Interviewer: The target is an S1 motif domain-containing protein from a Planctomycetota bacterium: MSCDWLKPYIGCVVVCDLDEFYLVIGTLTDVSDLHLAFVDADLHDHREANSTKEVYVMETRKIGVRVNRARLAIPLHRLVGISRMDEVVA

The starting binder is a nanobody, numbered sequentially along its chain: QVQLVESGGGLVQPGGSLRLSCAASGFTFSDYYMTWVRQAPGKGPEWIAVIVYDYGLYRTDSTKGRFTISRDNAKNTLYLQMTSLKPEDTALYYCAKRDRGPVYYDYRGPGTQVTVSS

Folding the sequences together gives this model.
């Protein structure tokens, strides 16, 4: 499966939904057929959150990314969905 | 107060090269992503490259192979090396300070004109 469709997201702050309770919000720096790479990322485990995923994402849009990973890679096969942060709606 | 001042533009023939500079002051330069944006006559602004730490990230493959964004944090200066210039690269080029949020830039310079003409 080619990663070419992900290339327009490079350089953007993106919200990535993963195949479990995790989401990633960060600046996408690189893509390959095997992985996504980020800088200044929040790897968020929603199981421990006190709010909905939607509230968490909207808070992040307002106040900026709560960085807990200076650099992060995730396997491409874990990706459920990707959005630019500026395209997230309430 | 934030200031960004671009230089290095000019008239160049197709296939030529230019190096643009952006001198920054009024903020901690190394703390921010920096972006080059261009605006051709009669068109909207188009971001072309952003520098994230040491990573240059490019909007399109066509500029990725010809343009290189870089920074010198000791000199508070952002650069854009342009090679293999084409008439369609004719535009006003300006640098911008990029916020961490969804706003891609909140301060920009006045720009430097690049004109590619035979």
């Amino acid at each position: 499966m080619s990663c070419d469709w992900l290339k327009p997201y490079i350089g953007c702050v993106v919200v990535c939904d993963l195949d479990e309770f995790y989401l990633v919000i960060g600046t996408l720096t690189d893509v390959s057929d095997l992985h996504l790479a980020f800088v200044d990322a929040d790897l968020h485990d929603h199981r421990e959150a006190n709010s909905t995923k939607e509230v968490y994402v909207m808070e992040t849009r307002k106040i900026g990314v709560r960085v807990n990973r200076a650099r992060l890679a995730i396997p491409l096969h874990r990706l459920v969905g990707i959005s630019r942060m500026d395209e997230v709606v309430a | 107060q934030v200031q960004l001042v671009e230089s290095g533009g000019g008239l160049v023939q197709p296939g030529g090269s230019l190096r643009l500079s952006c001198a920054a002051s009024g903020f901690t330069f190394s703390d921010y992503y920096m972006t080059w944006v261009r605006q051709a006559p009669g068109k909207g602004p188009e971001w072309i490259a952003v520098i994230v730490y040491d990573y240059g990230l490019y909007r399109t493959d066509s500029t990725k192979g010809r343009f290189t964004i870089s920074r010198d944090n000791a000199k508070n200066t952002l650069y854009l090396q342009m090679t293999s210039l084409k008439p369609e690269d004719t535009a006003l080029y300006y640098c911008a300070k990029r916020d961490r949020g969804p706003v891609y830039y909140d301060y920009r310079g006045p720009g430097t004109q690049v004109t590619v003409s035979s």

Designer: Every structure and binding outcome we discuss is computed rather than measured.

Interviewer: Tell me whether Y to I at position 55 affects how the binder binds the target.

Designer: It seems to: predicted binding improves. In CDR2, Y55 lies against target T29, V39 and R71 and hydrogen bonds to R71. Isoleucine only grazes R71, while binder R100 gains a salt bridge to target D40. A smaller hydrophobic side chain may let the binder settle better. This variant becomes the template, the best design so far, on which we build.

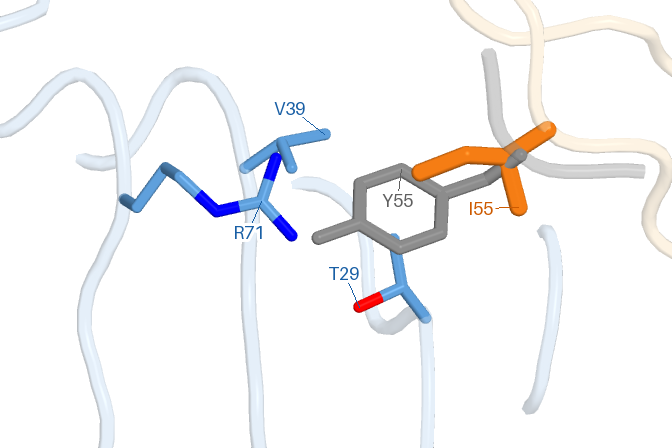
Y to I at position 55 beside target T29, V39 and R71, with the old side chain gray, the new one orange and target residues blue. Only one of the repeated predictions is pictured each time, with dashes for its possible hydrogen bonds; the description keeps to bonds found in a majority of the models.

Interviewer: Quick sanity check on V to S at position 50: gain, loss, or wash?

Designer: A predicted loss. Binder V50 rests against target G11, and with serine the binder has no reliable placement. Glycine leaves backbone exposed, which a nonpolar side chain probably covers better than a hydroxyl does. Valine stays.

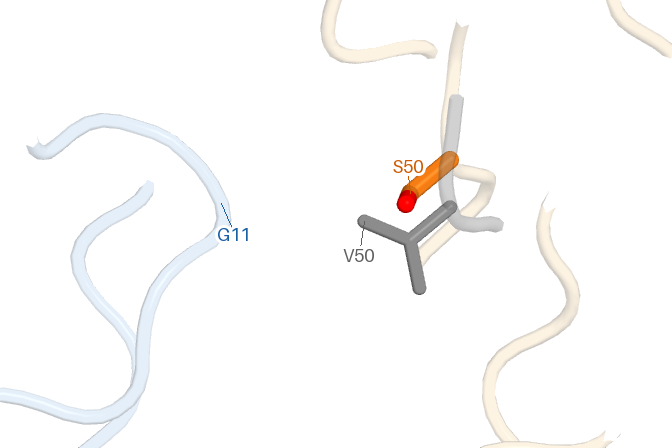
V to S at position 50, with target G11.

Interviewer: Say we engineer in Y to D at position 53 and I to D at position 55. Gain, loss, or no real change?

Designer: A large predicted loss, so neither is kept. Binder Y53 contacts target V39 and hydrogen bonds to D40, while I55 brushes target R71. The variant's position is uncertain. Two new carboxylates near the acidic D40 plausibly cause repulsion, though their effects can't be separated.

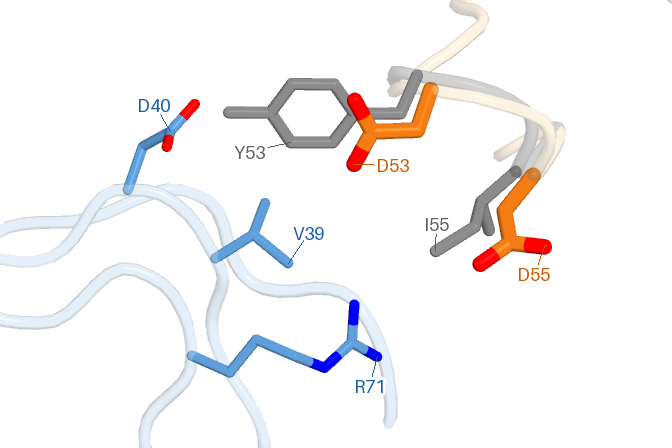
Y to D at position 53 and I to D at position 55, laid onto the template's pose, with target V39, D40 and R71.

Interviewer: What is the net effect of G to P at position 56?

Designer: A net gain in modelled binding, and proline joins the template. Neither residue keeps a steady contact with the target, so contacts don't explain it. Proline restricts the backbone and might hold CDR2 in a useful shape.

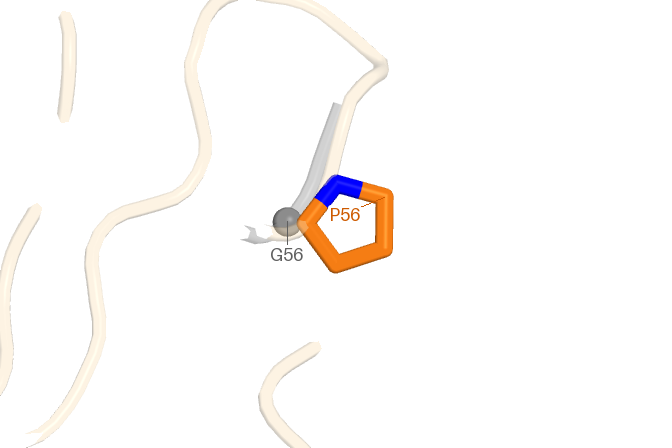
G to P at position 56, with no target residue close enough to draw.

Interviewer: Estimate whether Y to R at position 53, with P to A at position 102, improves, impairs, or maintains binding.

Designer: It likely improves predicted binding. R53 trades tyrosine's hydrogen bond with target D40 for a salt bridge and leans on target V39. In CDR3, P102 skims target T60, R61, M85 and D86, whereas alanine skims V13 and G64. Binder G101 gains a backbone-to-backbone hydrogen bond with target V65, binder V103 meets target R61, and binder V52 takes over from Y33 against target T27. Charge pairing and a freer loop could both contribute. Both replacements carry forward.

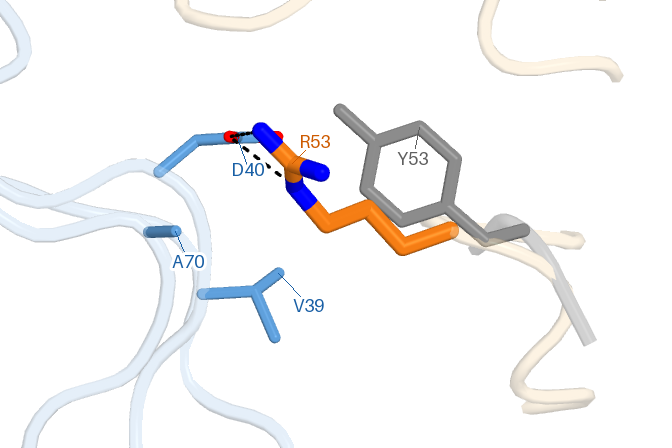
Y to R at position 53, with target V39, D40 and A70.

Interviewer: Is R to Y at position 98, with V to I at position 103, expected to be affinity-enhancing or affinity-reducing?

Designer: Expected to be strongly reducing. Binder R98 lightly touches target G11, V13 and T27, while tyrosine settles on V13. Either residue at 103 contacts target R61, M85 and D86. Elsewhere, binder Y33 regains target T27, binder V50 replaces W47 against target G11, and binder Y104 stops resting on target R61. These mixed changes don't clearly explain so large a drop. The template stands.

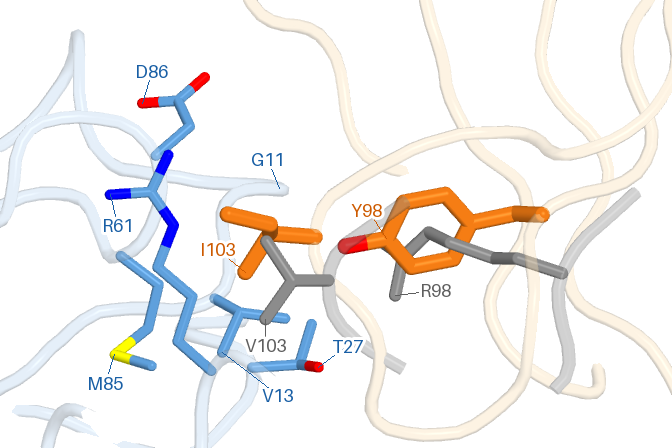
R to Y at position 98 and V to I at position 103, with target G11, V13, T27, R61, M85 and D86.

Interviewer: Tell me whether Y to S at position 33 affects binding.

Designer: It seems to: predicted binding weakens sharply. Y33 in CDR1 hydrogen bonds to target D40. Serine makes no lasting contact, and binder V52 also loses target T27. Serine has a hydroxyl too, but apparently lacks the reach that the ring provides. Tyrosine stays.

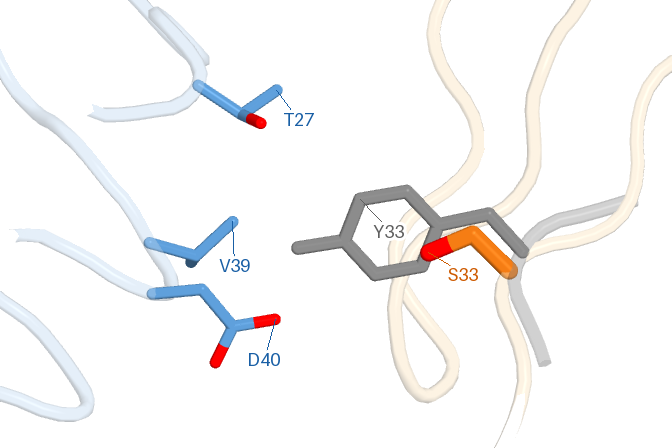
Y to S at position 33, with target T27, V39 and D40.

Interviewer: Quick check on R to Y at position 53 plus I to L at position 55: gain, loss, or wash?

Designer: A predicted wash, so the template is unchanged. Tyrosine hydrogen bonds to target D40 in place of the salt bridge, and leucine sits on target T29 as isoleucine now does. Binder Y33 replaces V52 against target T27. D40 seems to accept either partner, although the two replacements could be offsetting each other.

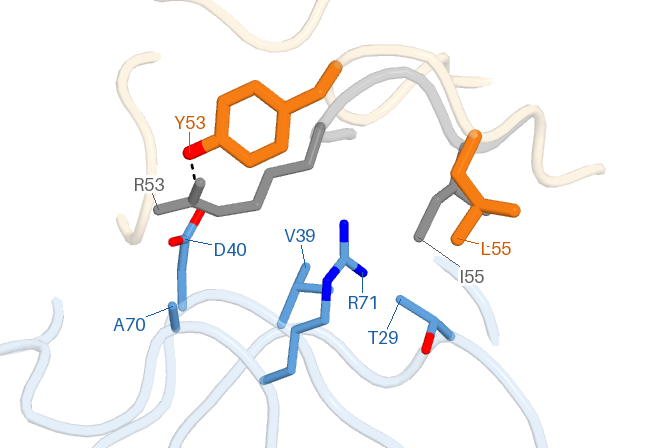
R to Y at position 53 and I to L at position 55, with target T29, V39, D40, A70 and R71.

Interviewer: Say we introduce F to I at position 29 and I to L at position 55. Gain, loss, or no real change?

Designer: A computed gain, and both enter the template. Binder position 29, in CDR1, has no stable target contact before or after, and position 55 stays on target T29. The additions lie elsewhere: binder Y33 hydrogen bonds to target T27, and the binder's framework T60 rests on target K7 and hydrogen bonds to its backbone. That suggests a subtle reseating, which I can't assign to either replacement alone.

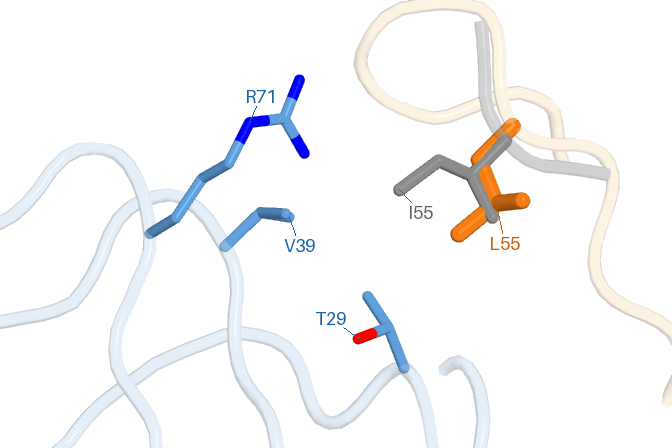
I to L at position 55, with target T29, V39 and R71.

Interviewer: What is the net effect of L to N at position 57 with Y to K at position 104?

Designer: A large net loss in predicted binding, and both are dropped. Binder L57 covers target G11 and T29, while Y104 lies against target R61 and hydrogen bonds to it. The variant finds no dependable binding position. Asparagine may be too polar for leucine's patch, and lysine may be repelled by R61.

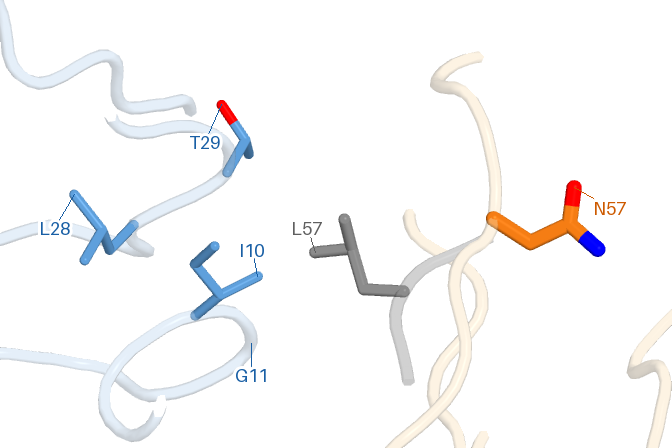
L to N at position 57, laid onto the template's pose, with target I10, G11, L28 and T29.

Interviewer: Estimate whether Y to M at position 58 improves, impairs, or maintains binding.

Designer: It likely impairs it greatly, by prediction. Binder Y58 only brushes target I10, and methionine holds no contact. Yet binder L57 loses target G11, and binder T60 loses target K7. Binder R59 gains a hydrogen bond to the target's I10 backbone but comes near the like-charged R84. The ring may help position its neighbours, and it stays.

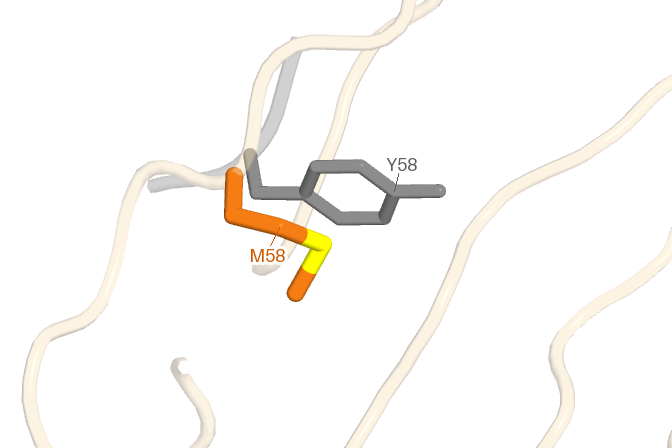
Y to M at position 58, with no target residue near enough to show.

Interviewer: Is L to T at position 55, with A to F at position 102, expected to enhance or reduce affinity?

Designer: Expected to reduce it greatly. Threonine gives up leucine's contact with target T29. Phenylalanine presses on target I63 and G64, where alanine grazes V13 and G64, and binder V103 loses target R61. Lost nonpolar contact in CDR2, added bulk in CDR3, or both could be responsible. Neither is kept.

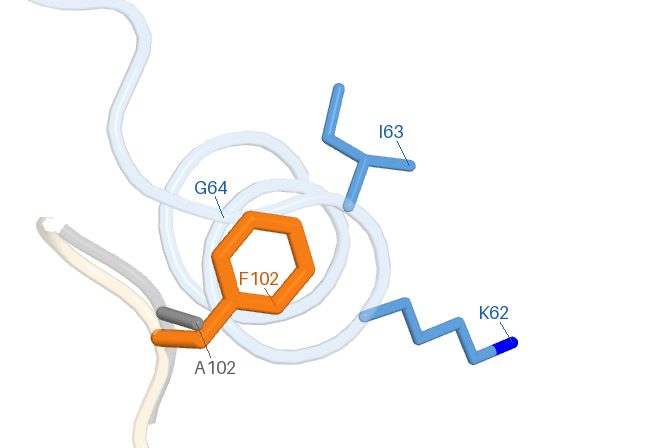
A to F at position 102, with target K62, I63 and G64.

Interviewer: Tell me whether L to N at position 57, with R to Y at position 100, affects binding.

Designer: It seems to: modelled binding weakens severely, and the template stands. Binder L57 covers target G11 and T29, and R100 just reaches target D40, but the variant can't be placed with confidence. Both rounds with N57 fare badly, which casts suspicion on it, though neither tests it alone.

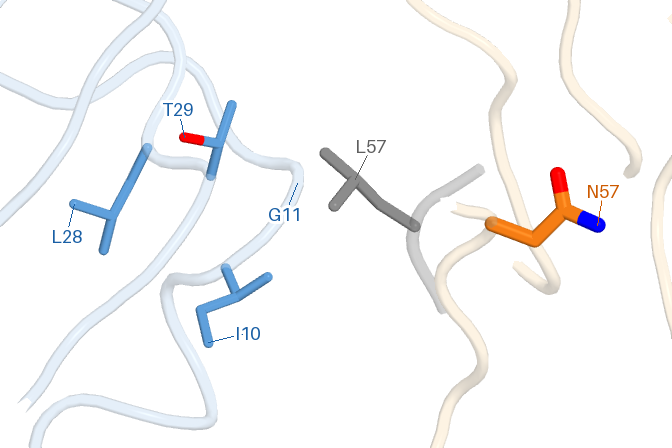
L to N at position 57, overlaid on the template's pose beside target I10, G11, L28 and T29.

Interviewer: Quick check on R to T at position 53 plus Y to K at position 104: gain, loss, or wash?

Designer: A predicted loss. Threonine still touches target V39 but forfeits the salt bridge to D40, and lysine loses tyrosine's hold on target R61. Binder V103 also leaves R61, and binder T60 leaves target K7. Two charged target residues lose partners, so either replacement could matter. Neither carries forward.

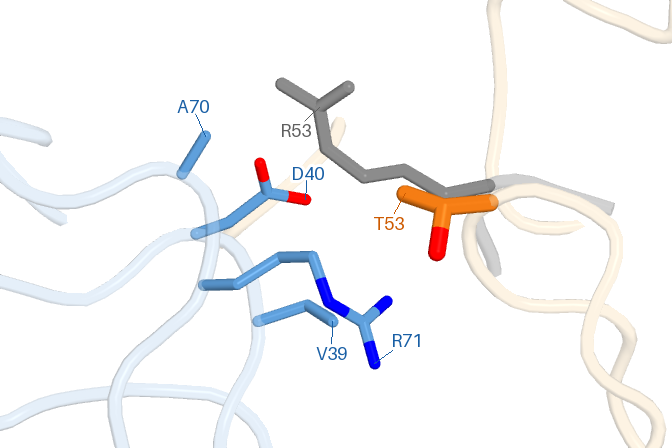
R to T at position 53, with target V39, D40, A70 and R71.

Interviewer: Say we engineer in Y to I at position 58. Gain, loss, or no real change?

Designer: A large computed loss. The light touch on target I10 goes, binder W47 and L57 leave target G11, and binder T60 loses its hydrogen bond to target K7. Binder R59 again bonds to the target's I10 backbone and nears R84, while binder Y104 picks up target D86. With methionine also faring poorly, hydrophobicity alone seems insufficient here. Tyrosine remains.

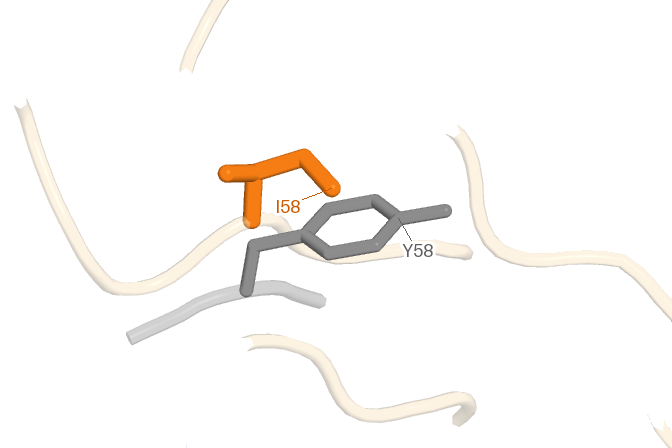
Y to I at position 58, with no target residue within drawing range.

Interviewer: What is the net effect of Y to W at position 33 with G to Q at position 101?

Designer: A large net loss in predicted binding, so both are discarded. Binder Y33 hydrogen bonds to target T27 and D40, and G101 pairs with the backbone of target V65. The variant has no trustworthy pose. Tryptophan lacks the hydroxyl, and glutamine may hinder the close backbone approach, but this round can't separate them.

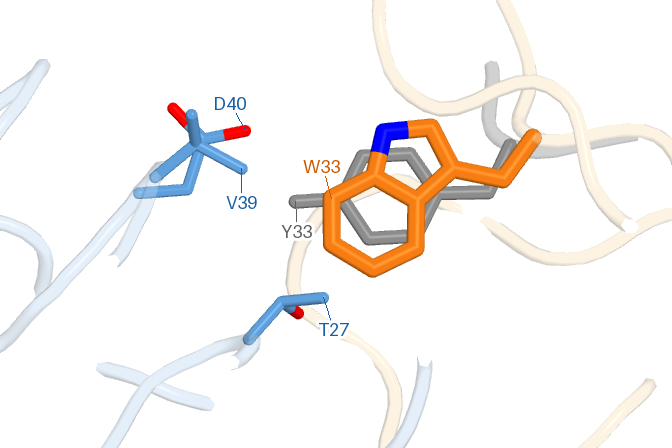
Y to W at position 33, with target T27, V39 and D40.

Interviewer: Estimate whether V to Q at position 52 improves, impairs, or maintains binding.

Designer: It likely impairs predicted binding, and heavily. Binder V52 nestles against target T27 and V39, and with glutamine no clear docking emerges. A longer, polar side chain probably fits poorly against their methyl groups. Valine is retained.

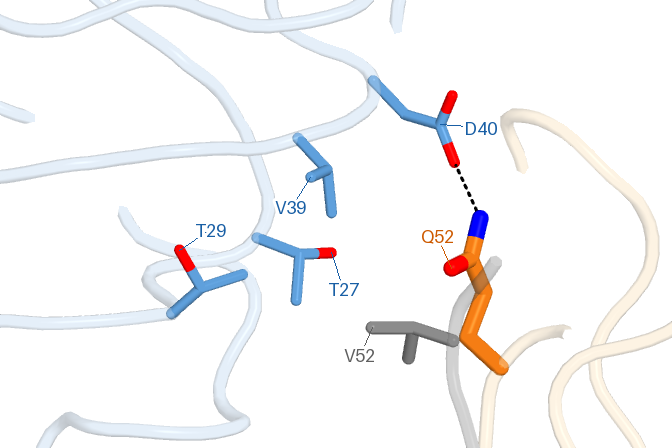
V to Q at position 52, with target T27, T29, V39 and D40.

Interviewer: Which design comes out best overall?

Designer: The template from round nine, with a confidently modelled interface and far better predicted binding than the start. It carries F to I at position 29, Y to R at position 53, Y to L at position 55, G to P at position 56 and P to A at position 102: QVQLVESGGGLVQPGGSLRLSCAASGFTISDYYMTWVRQAPGKGPEWIAVIVRDLPLYRTDSTKGRFTISRDNAKNTLYLQMTSLKPEDTALYYCAKRDRGAVYYDYRGPGTQVTVSS

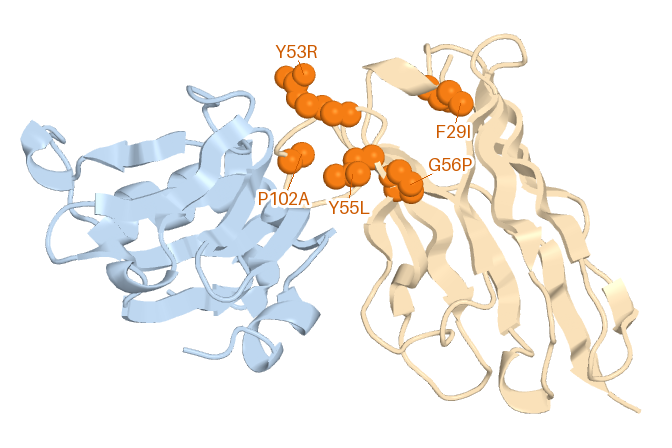
The whole final complex, with the target pale blue, the binder pale orange and side chains that differ from the start as orange spheres.

Interviewer: So what does this target want from a binder?

Designer: The predictions favor hydrogen bond donors and positive charge around target D40, supplied by binder Y33 and R53. They favor aliphatic side chains at binder positions 52, 55 and 57, covering target T27, V39, T29 and G11. In CDR3, they favor G101 against the target's V65 backbone, a small residue at 102, and V103 and Y104 against target R61. The binder's framework adds W47 on target G11 and T60 on target K7. Binder V50, P56 and Y58 are favored too, despite little direct contact in the final model.

They disfavor polar replacements at binder positions 50 and 52, shortening Y33 and removing the ring at 58. On the less certain evidence of paired replacements, they also argue against acids at 53 and 55, asparagine at 57, lysine at 104 and added bulk in CDR3.